# Nanobody replacements against a bacterial Bro-N domain-containing protein

Target, a bacterial Bro-N domain-containing protein: MPNEKLYVEVIVRFDTGGNVIPKEIVWHDGRHFSIDRILDVRQAASLKAGGQGDRYTIRIGGQLRYLFFERSAERTGRTLGKWFITAA

Starting nanobody, numbered sequentially along the chain: QVQLAETGGGLVQPGGARTLSCAASESLSSFDYMGWYRQAPGKPRELVAEIKSDGSTKYGDSLKGRFTISRDNAANTVNLQMNNLAPEDTALYYCNAGLKGGGIPILYWGQGTQVTVSS

All structures and binding effects described here were computed, not measured.

## 1. I104P/I106P

In the binder's CDR3, I104 lay against target I25, W27, F33, I60, R65 and I85, and its backbone hydrogen-bonded to R65. I106 only grazed target R65 and A88. Predicted binding was greatly reduced from the start, with no reliable pose. Proline lacks isoleucine's reach and restricts the backbone, so either replacement could have been responsible.

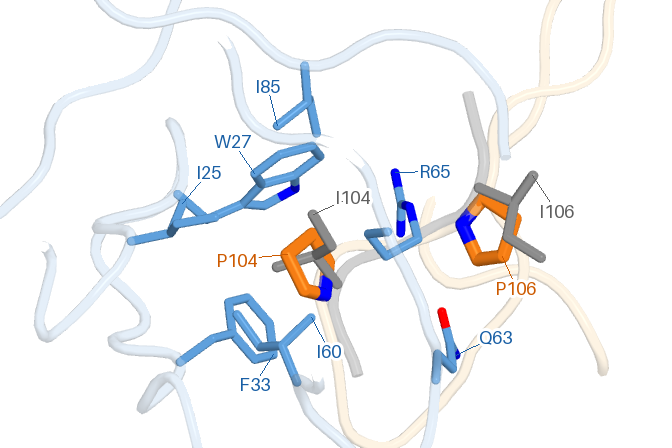
I104P/I106P near target W27, F33 and R65, with old side chains gray, new ones orange and target residues blue. Each close-up shows one of several predicted models, with close polar atoms joined by dashes; the description keeps to bonds found in a majority of the models.

## 2. I106M

This mutant changed only binder I106, which brushed target R65 and A88. The replacement was computed to be unfavorable. Methionine rested more fully against both residues, so the contacts did not explain the loss.

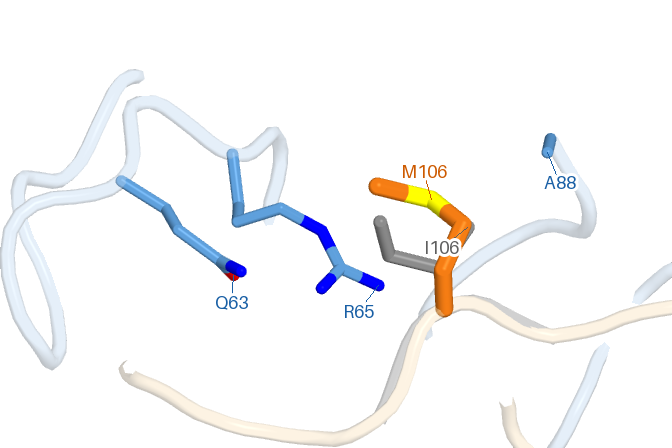
I106M beside target Q63, R65 and A88.

## 3. G98A/G103Y

In CDR3, G98 had no lasting target contact, while G103 skimmed target F33, I60, G61 and Q63. The pair was computed to be strongly unfavorable. The model could not place the binder with confidence. Tyrosine may have been too bulky, or the loop may have needed glycine's flexibility at 98.

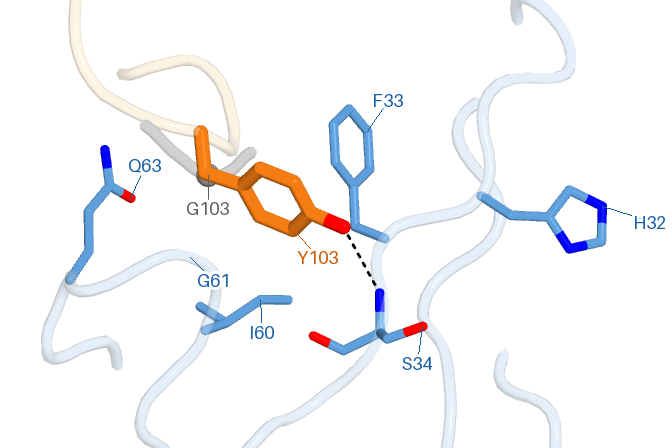
G103Y near target F33, I60, G61 and Q63.

## 4. K52R/I104P/I106D

K52 in CDR2 formed a salt bridge with target D29. Binder I104 covered the hydrophobic patch around target W27, and I106 lightly touched R65 and A88. Predicted binding was sharply reduced, and the pose became uncertain. The recurrence of I104P cast suspicion on it, but it was never tested alone.

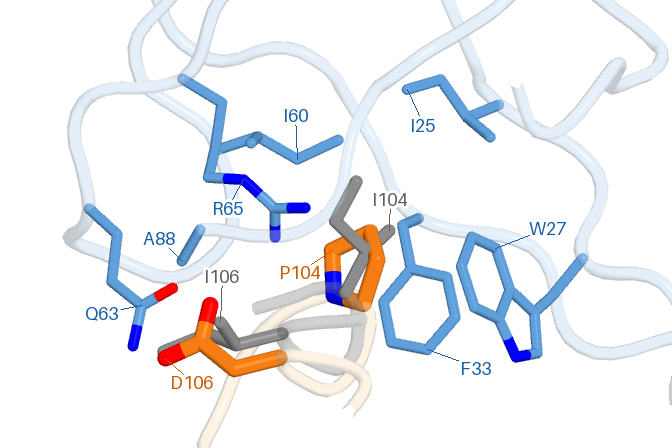
I104P/I106D near target W27, F33, R65 and A88.

## 5. L99K/G102A/G103Y

In CDR3, L99 made no consistent target contact, while G102 and G103 both grazed target G61 and Q63. This mutant was computed to be highly unfavorable and gave no dependable complex. As in mutant 3, tyrosine might have crowded the loop, though the other replacements could also have contributed.

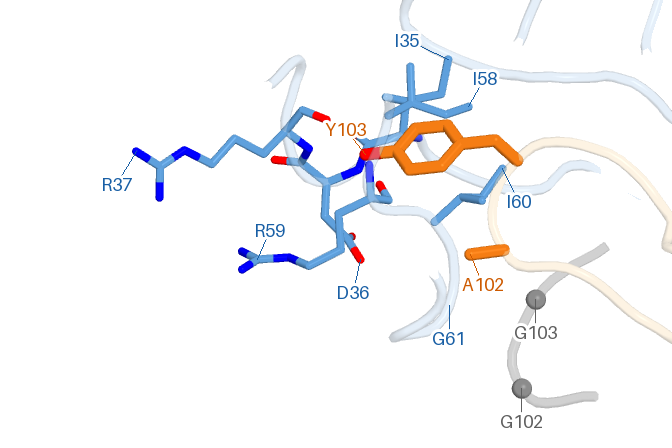
G102A/G103Y laid onto the earlier design's pose, near target R59, I60 and G61.

## 6. P105V

P105 in CDR3 sat against target W27 and made a backbone hydrogen bond to R65. With valine there, predicted binding was greatly reduced. No trustworthy pose emerged. Since valine is also small and nonpolar, proline's ring probably mattered for shaping the loop next to binder I104.

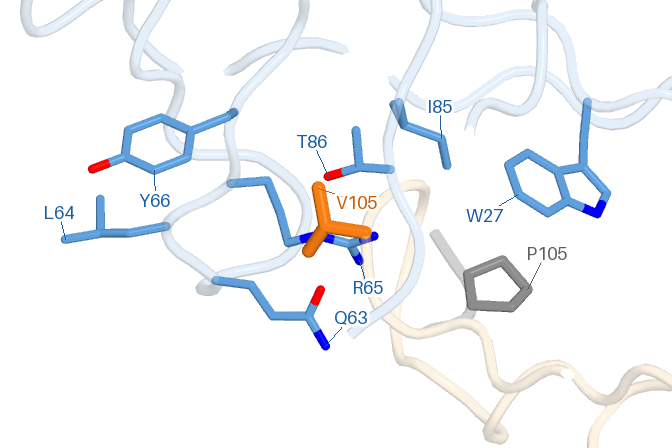
P105V laid onto the earlier design's pose, near target W27, R65 and I85.

## 7. G103Q/Y108E

Binder G103 lay just within reach of target F33, I60, G61 and Q63, and Y108 in CDR3 leaned on target A88. Together the replacements were computed to be very unfavorable, leaving the binder's placement unresolved. A long side chain at 103 or loss of the ring at 108 could have been the cause.

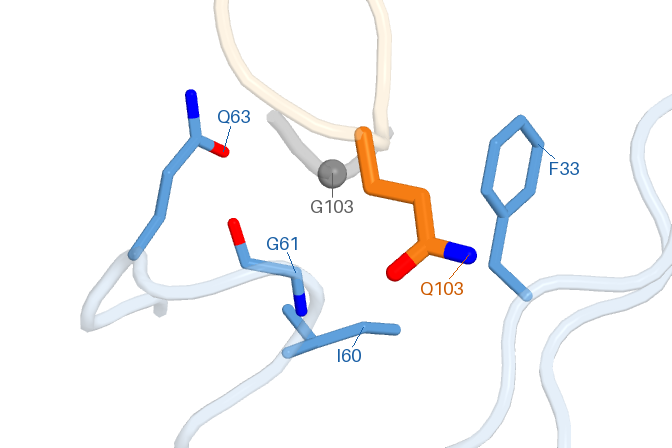
G103Q near target F33, I60, G61 and Q63.

## 8. L107F

L107 in CDR3 contacted target L6 and A87, and its backbone hydrogen-bonded to that of A88. Predicted binding was improved, and this mutant replaced the start as the working design. Phenylalanine kept those interactions and also reached target W27, I85 and T86, probably filling this largely nonpolar pocket more completely.

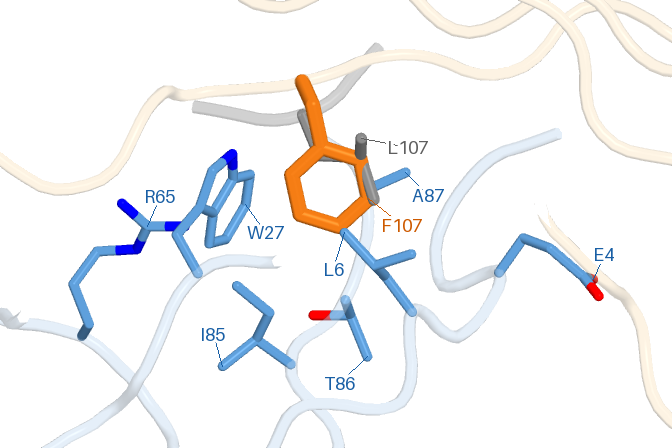
L107F among target L6, W27, I85, T86 and A87.

## 9. E50D/G102P

In the working design, E50 in CDR2 hydrogen-bonded to target H28 but lay near the like-charged D29. Binder G102 had no persistent contact. The pair was computed to be favorable and was carried forward.

D50 kept the hydrogen bond and settled against target H28, while P102 grazed G61 and Q63. Binder L47 and K58 also came to rest on H28, though K58 lost a hydrogen bond to its backbone. The shorter acid may have eased repulsion, or proline may have steadied CDR3.

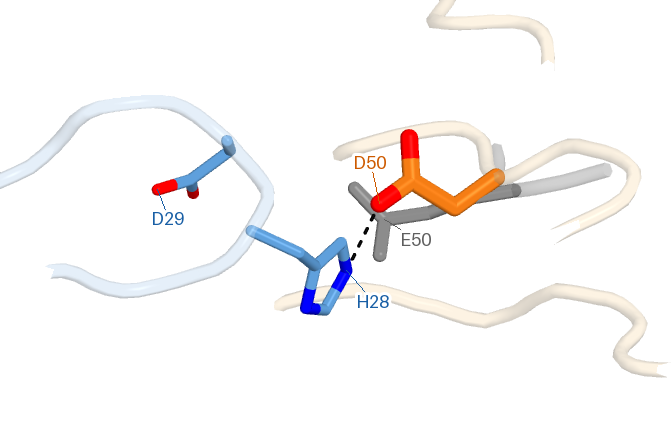
E50D beside target H28 and D29.

## 10. D32E/G103A/Y108K

D32 in CDR1 formed a salt bridge with target R31, close to the like-charged D29. Binder G103 brushed target F33, G61 and Q63, and Y108 rested on A88. Predicted binding was markedly reduced relative to the working design.

E32 kept the salt bridge and A103 met target G61, but K108 made no stable contact. Binder F107 lost its backbone bond to target A88, and W109 left target E4. Despite some gains along CDR3, loosening of the loop's far end may have dominated.

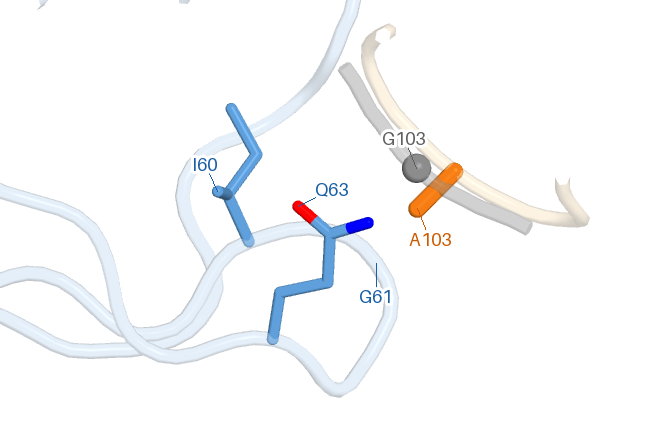
G103A beside target I60, G61 and Q63.

## 11. F107I

Binder F107 occupied the pocket formed by target L6, W27, I85, T86 and A87. Predicted binding was essentially unchanged, and the working design kept phenylalanine. Isoleucine reached the same residues and preserved the backbone bond to A88. Nonpolar coverage apparently mattered more than aromaticity, with shape also counting, since leucine had reached less of the pocket.

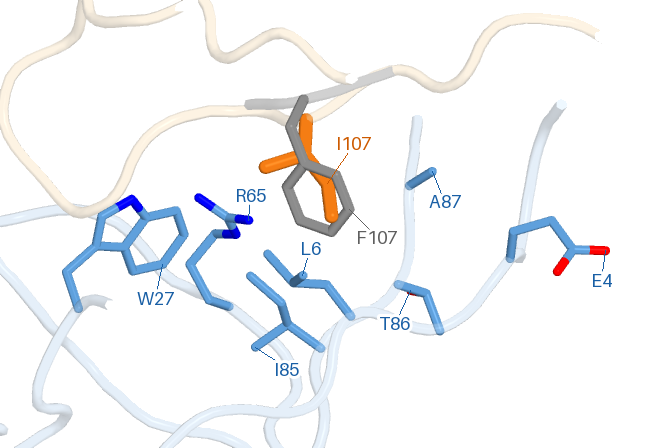
F107I among target L6, W27, I85, T86 and A87.

## 12. F107E

Here an acid replaced binder F107 between target L6, W27 and I85. This was computed to be strongly unfavorable. E107 gained a hydrogen bond to target H28 but lost I85 and T86, and binder Y33 traded packing on target W27 for hydrogen bonds. Burying a charge probably cost more than the new bonds returned.

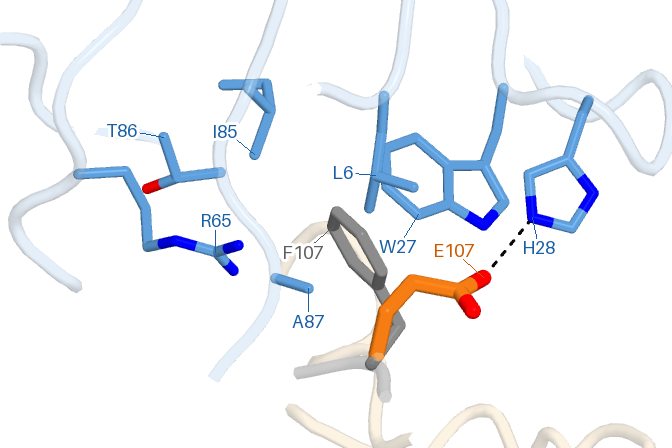
F107E near target L6, W27, H28 and I85.

## 13. D32E/Y33I/F107L

In CDR1, D32 paired with target R31 and Y33 lay against target W27 and H28, while F107 in CDR3 filled its pocket. Predicted binding was greatly reduced, without a credible pose. Returning to leucine presumably gave up the gain of mutant 8, but the starting design had docked with leucine, so the CDR1 replacements probably contributed.

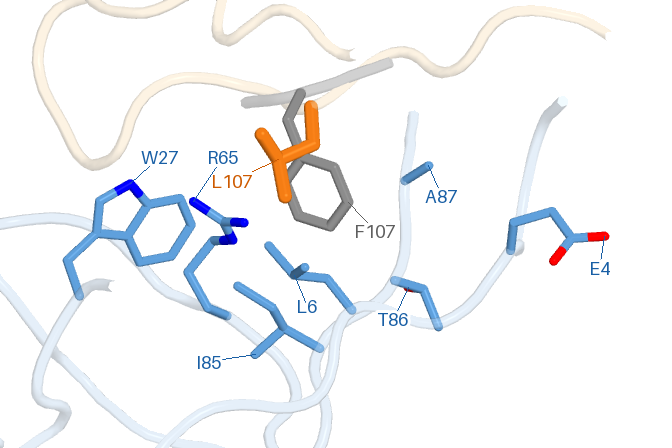
F107L laid onto the earlier design's pose, near target L6, W27 and I85.

## 14. F107H

Histidine offered a different ring in place of binder F107, which touched target L6, W27 and I85 through A87. The replacement was computed to be very unfavorable. H107 hydrogen-bonded to the backbone of target A87 but no longer reached W27, and binder K52 lost its salt bridge to target D29. A smaller, polar ring seemed a poor match for the pocket.

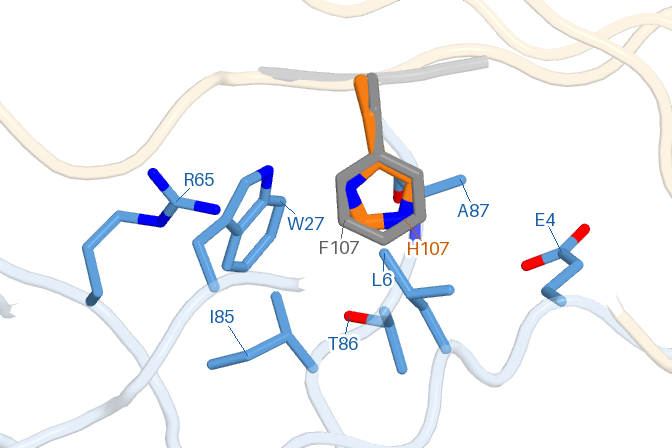
F107H among target L6, W27, I85 and A87.

## 15. Y33Q/I104F

Binder Y33 contacted target W27 and H28, and I104 covered the patch spanning target I25, F33 and I60. For this pair, predicted binding was substantially reduced.

Q33 made only a hydrogen bond to target H28. F104 touched the same residues as isoleucine, but its backbone bond moved from target R65 to Q63, and the salt bridge from binder K52 disappeared. The larger ring may have shifted the loop, though glutamine's polarity could also have mattered.

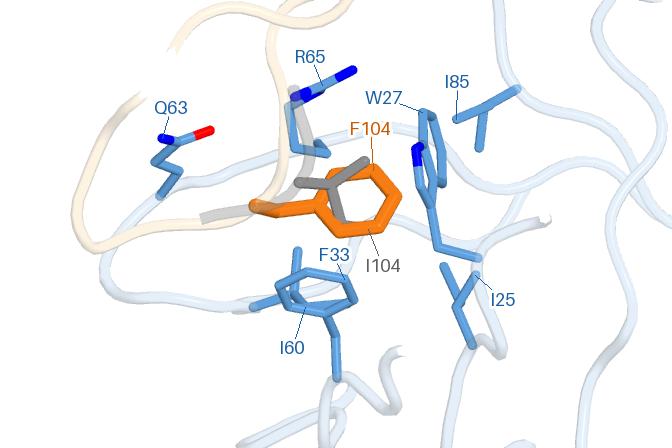
I104F among target I25, W27, F33, I60, Q63 and R65.

## 16. Y33A/P105H/F107L

Binder Y33, P105 and F107 all touched target W27. Replacing them together was computed to be highly unfavorable, and no convincing complex was found. Disturbed packing around the tryptophan was a plausible cause, and mutant 6 had already suggested that losing P105 could suffice.

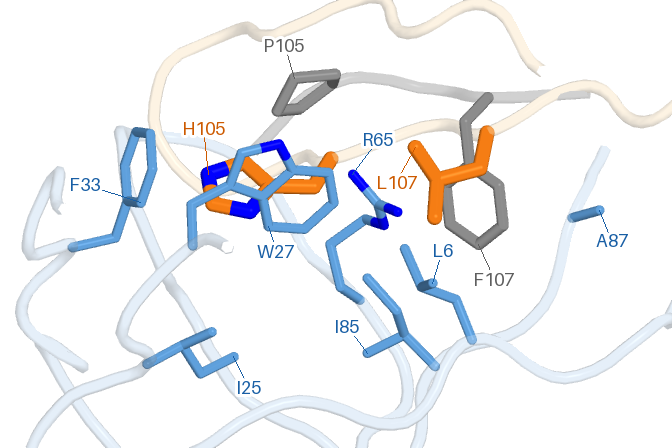
P105H/F107L laid onto the earlier design's pose, near target L6, W27, F33 and I85.

## 17. Y33L/D50V/G103S

Binder Y33 rested on target W27 and H28, D50 hydrogen-bonded to H28, and G103 skimmed target F33, G61 and Q63. Predicted binding was improved, and this mutant became the working design.

L33 and V50 both lay against target D29, while S103 touched G61 and hydrogen-bonded to the backbone of I60. Binder K52 lost its salt bridge, which was evidently dispensable here. Removing an acid near D29 and adding a small hydrogen-bond donor at 103 may both have helped, but no replacement was isolated.

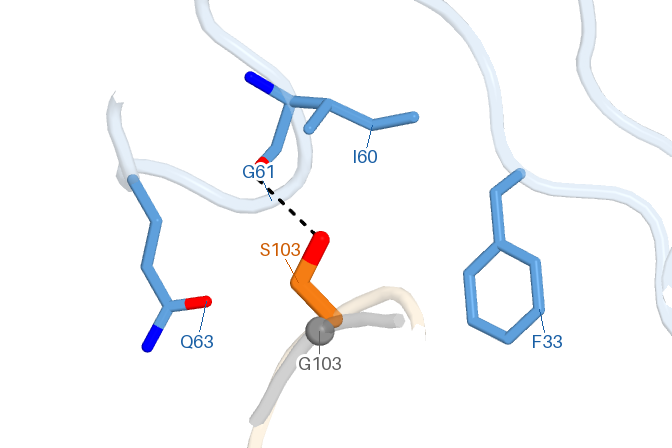
G103S beside target F33, I60, G61 and Q63.

## What the predictions favor against this target

The best design was mutant 17, carrying Y33L/E50V/G102P/G103S/L107F. Its modelled interface was confident, and its predicted binding was greatly improved over the start.

Final nanobody: QVQLAETGGGLVQPGGARTLSCAASESLSSFDLMGWYRQAPGKPRELVAVIKSDGSTKYGDSLKGRFTISRDNAANTVNLQMNNLAPEDTALYYCNAGLKGPSIPIFYWGQGTQVTVSS

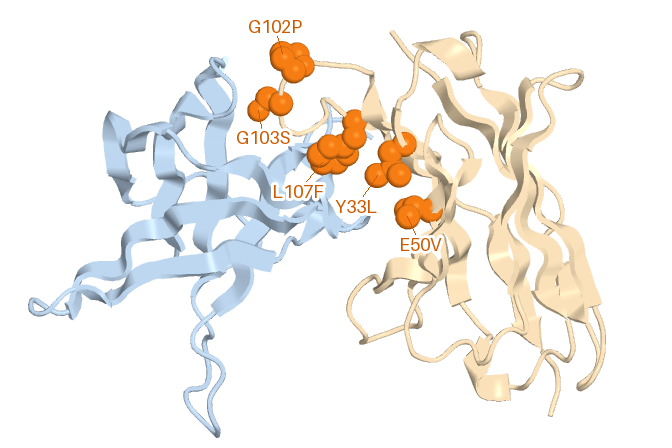
The final complex, with the target pale blue, the binder pale orange and side chains differing from the start as orange spheres.

The predictions favored a nonpolar CDR3 gripping the surface around target W27. Binder I104 covered the broad hydrophobic patch, P105 appeared to set the loop's shape, and position 107 needed a pocket-filling hydrophobe such as phenylalanine or isoleucine. Backbone hydrogen bonds to target R65 and A88 accompanied this packing, with binder Y108 resting on A88.

Around that core, the best design combined proline at 102, a small serine at 103, and nonpolar residues at 33 and 50 beside target D29, although these were only tested in combinations. Binder D32 kept its salt bridge to target R31, and framework Y37, R45, L47 and W109 extended the interface over target E4, L6 and H28.

The clearest things to avoid, by these predictions, were glutamate or histidine at 107, valine at 105 and methionine at 106. Large side chains at 103, replacements of I104 and charges at 108 were also suspect, though each appeared only alongside other changes.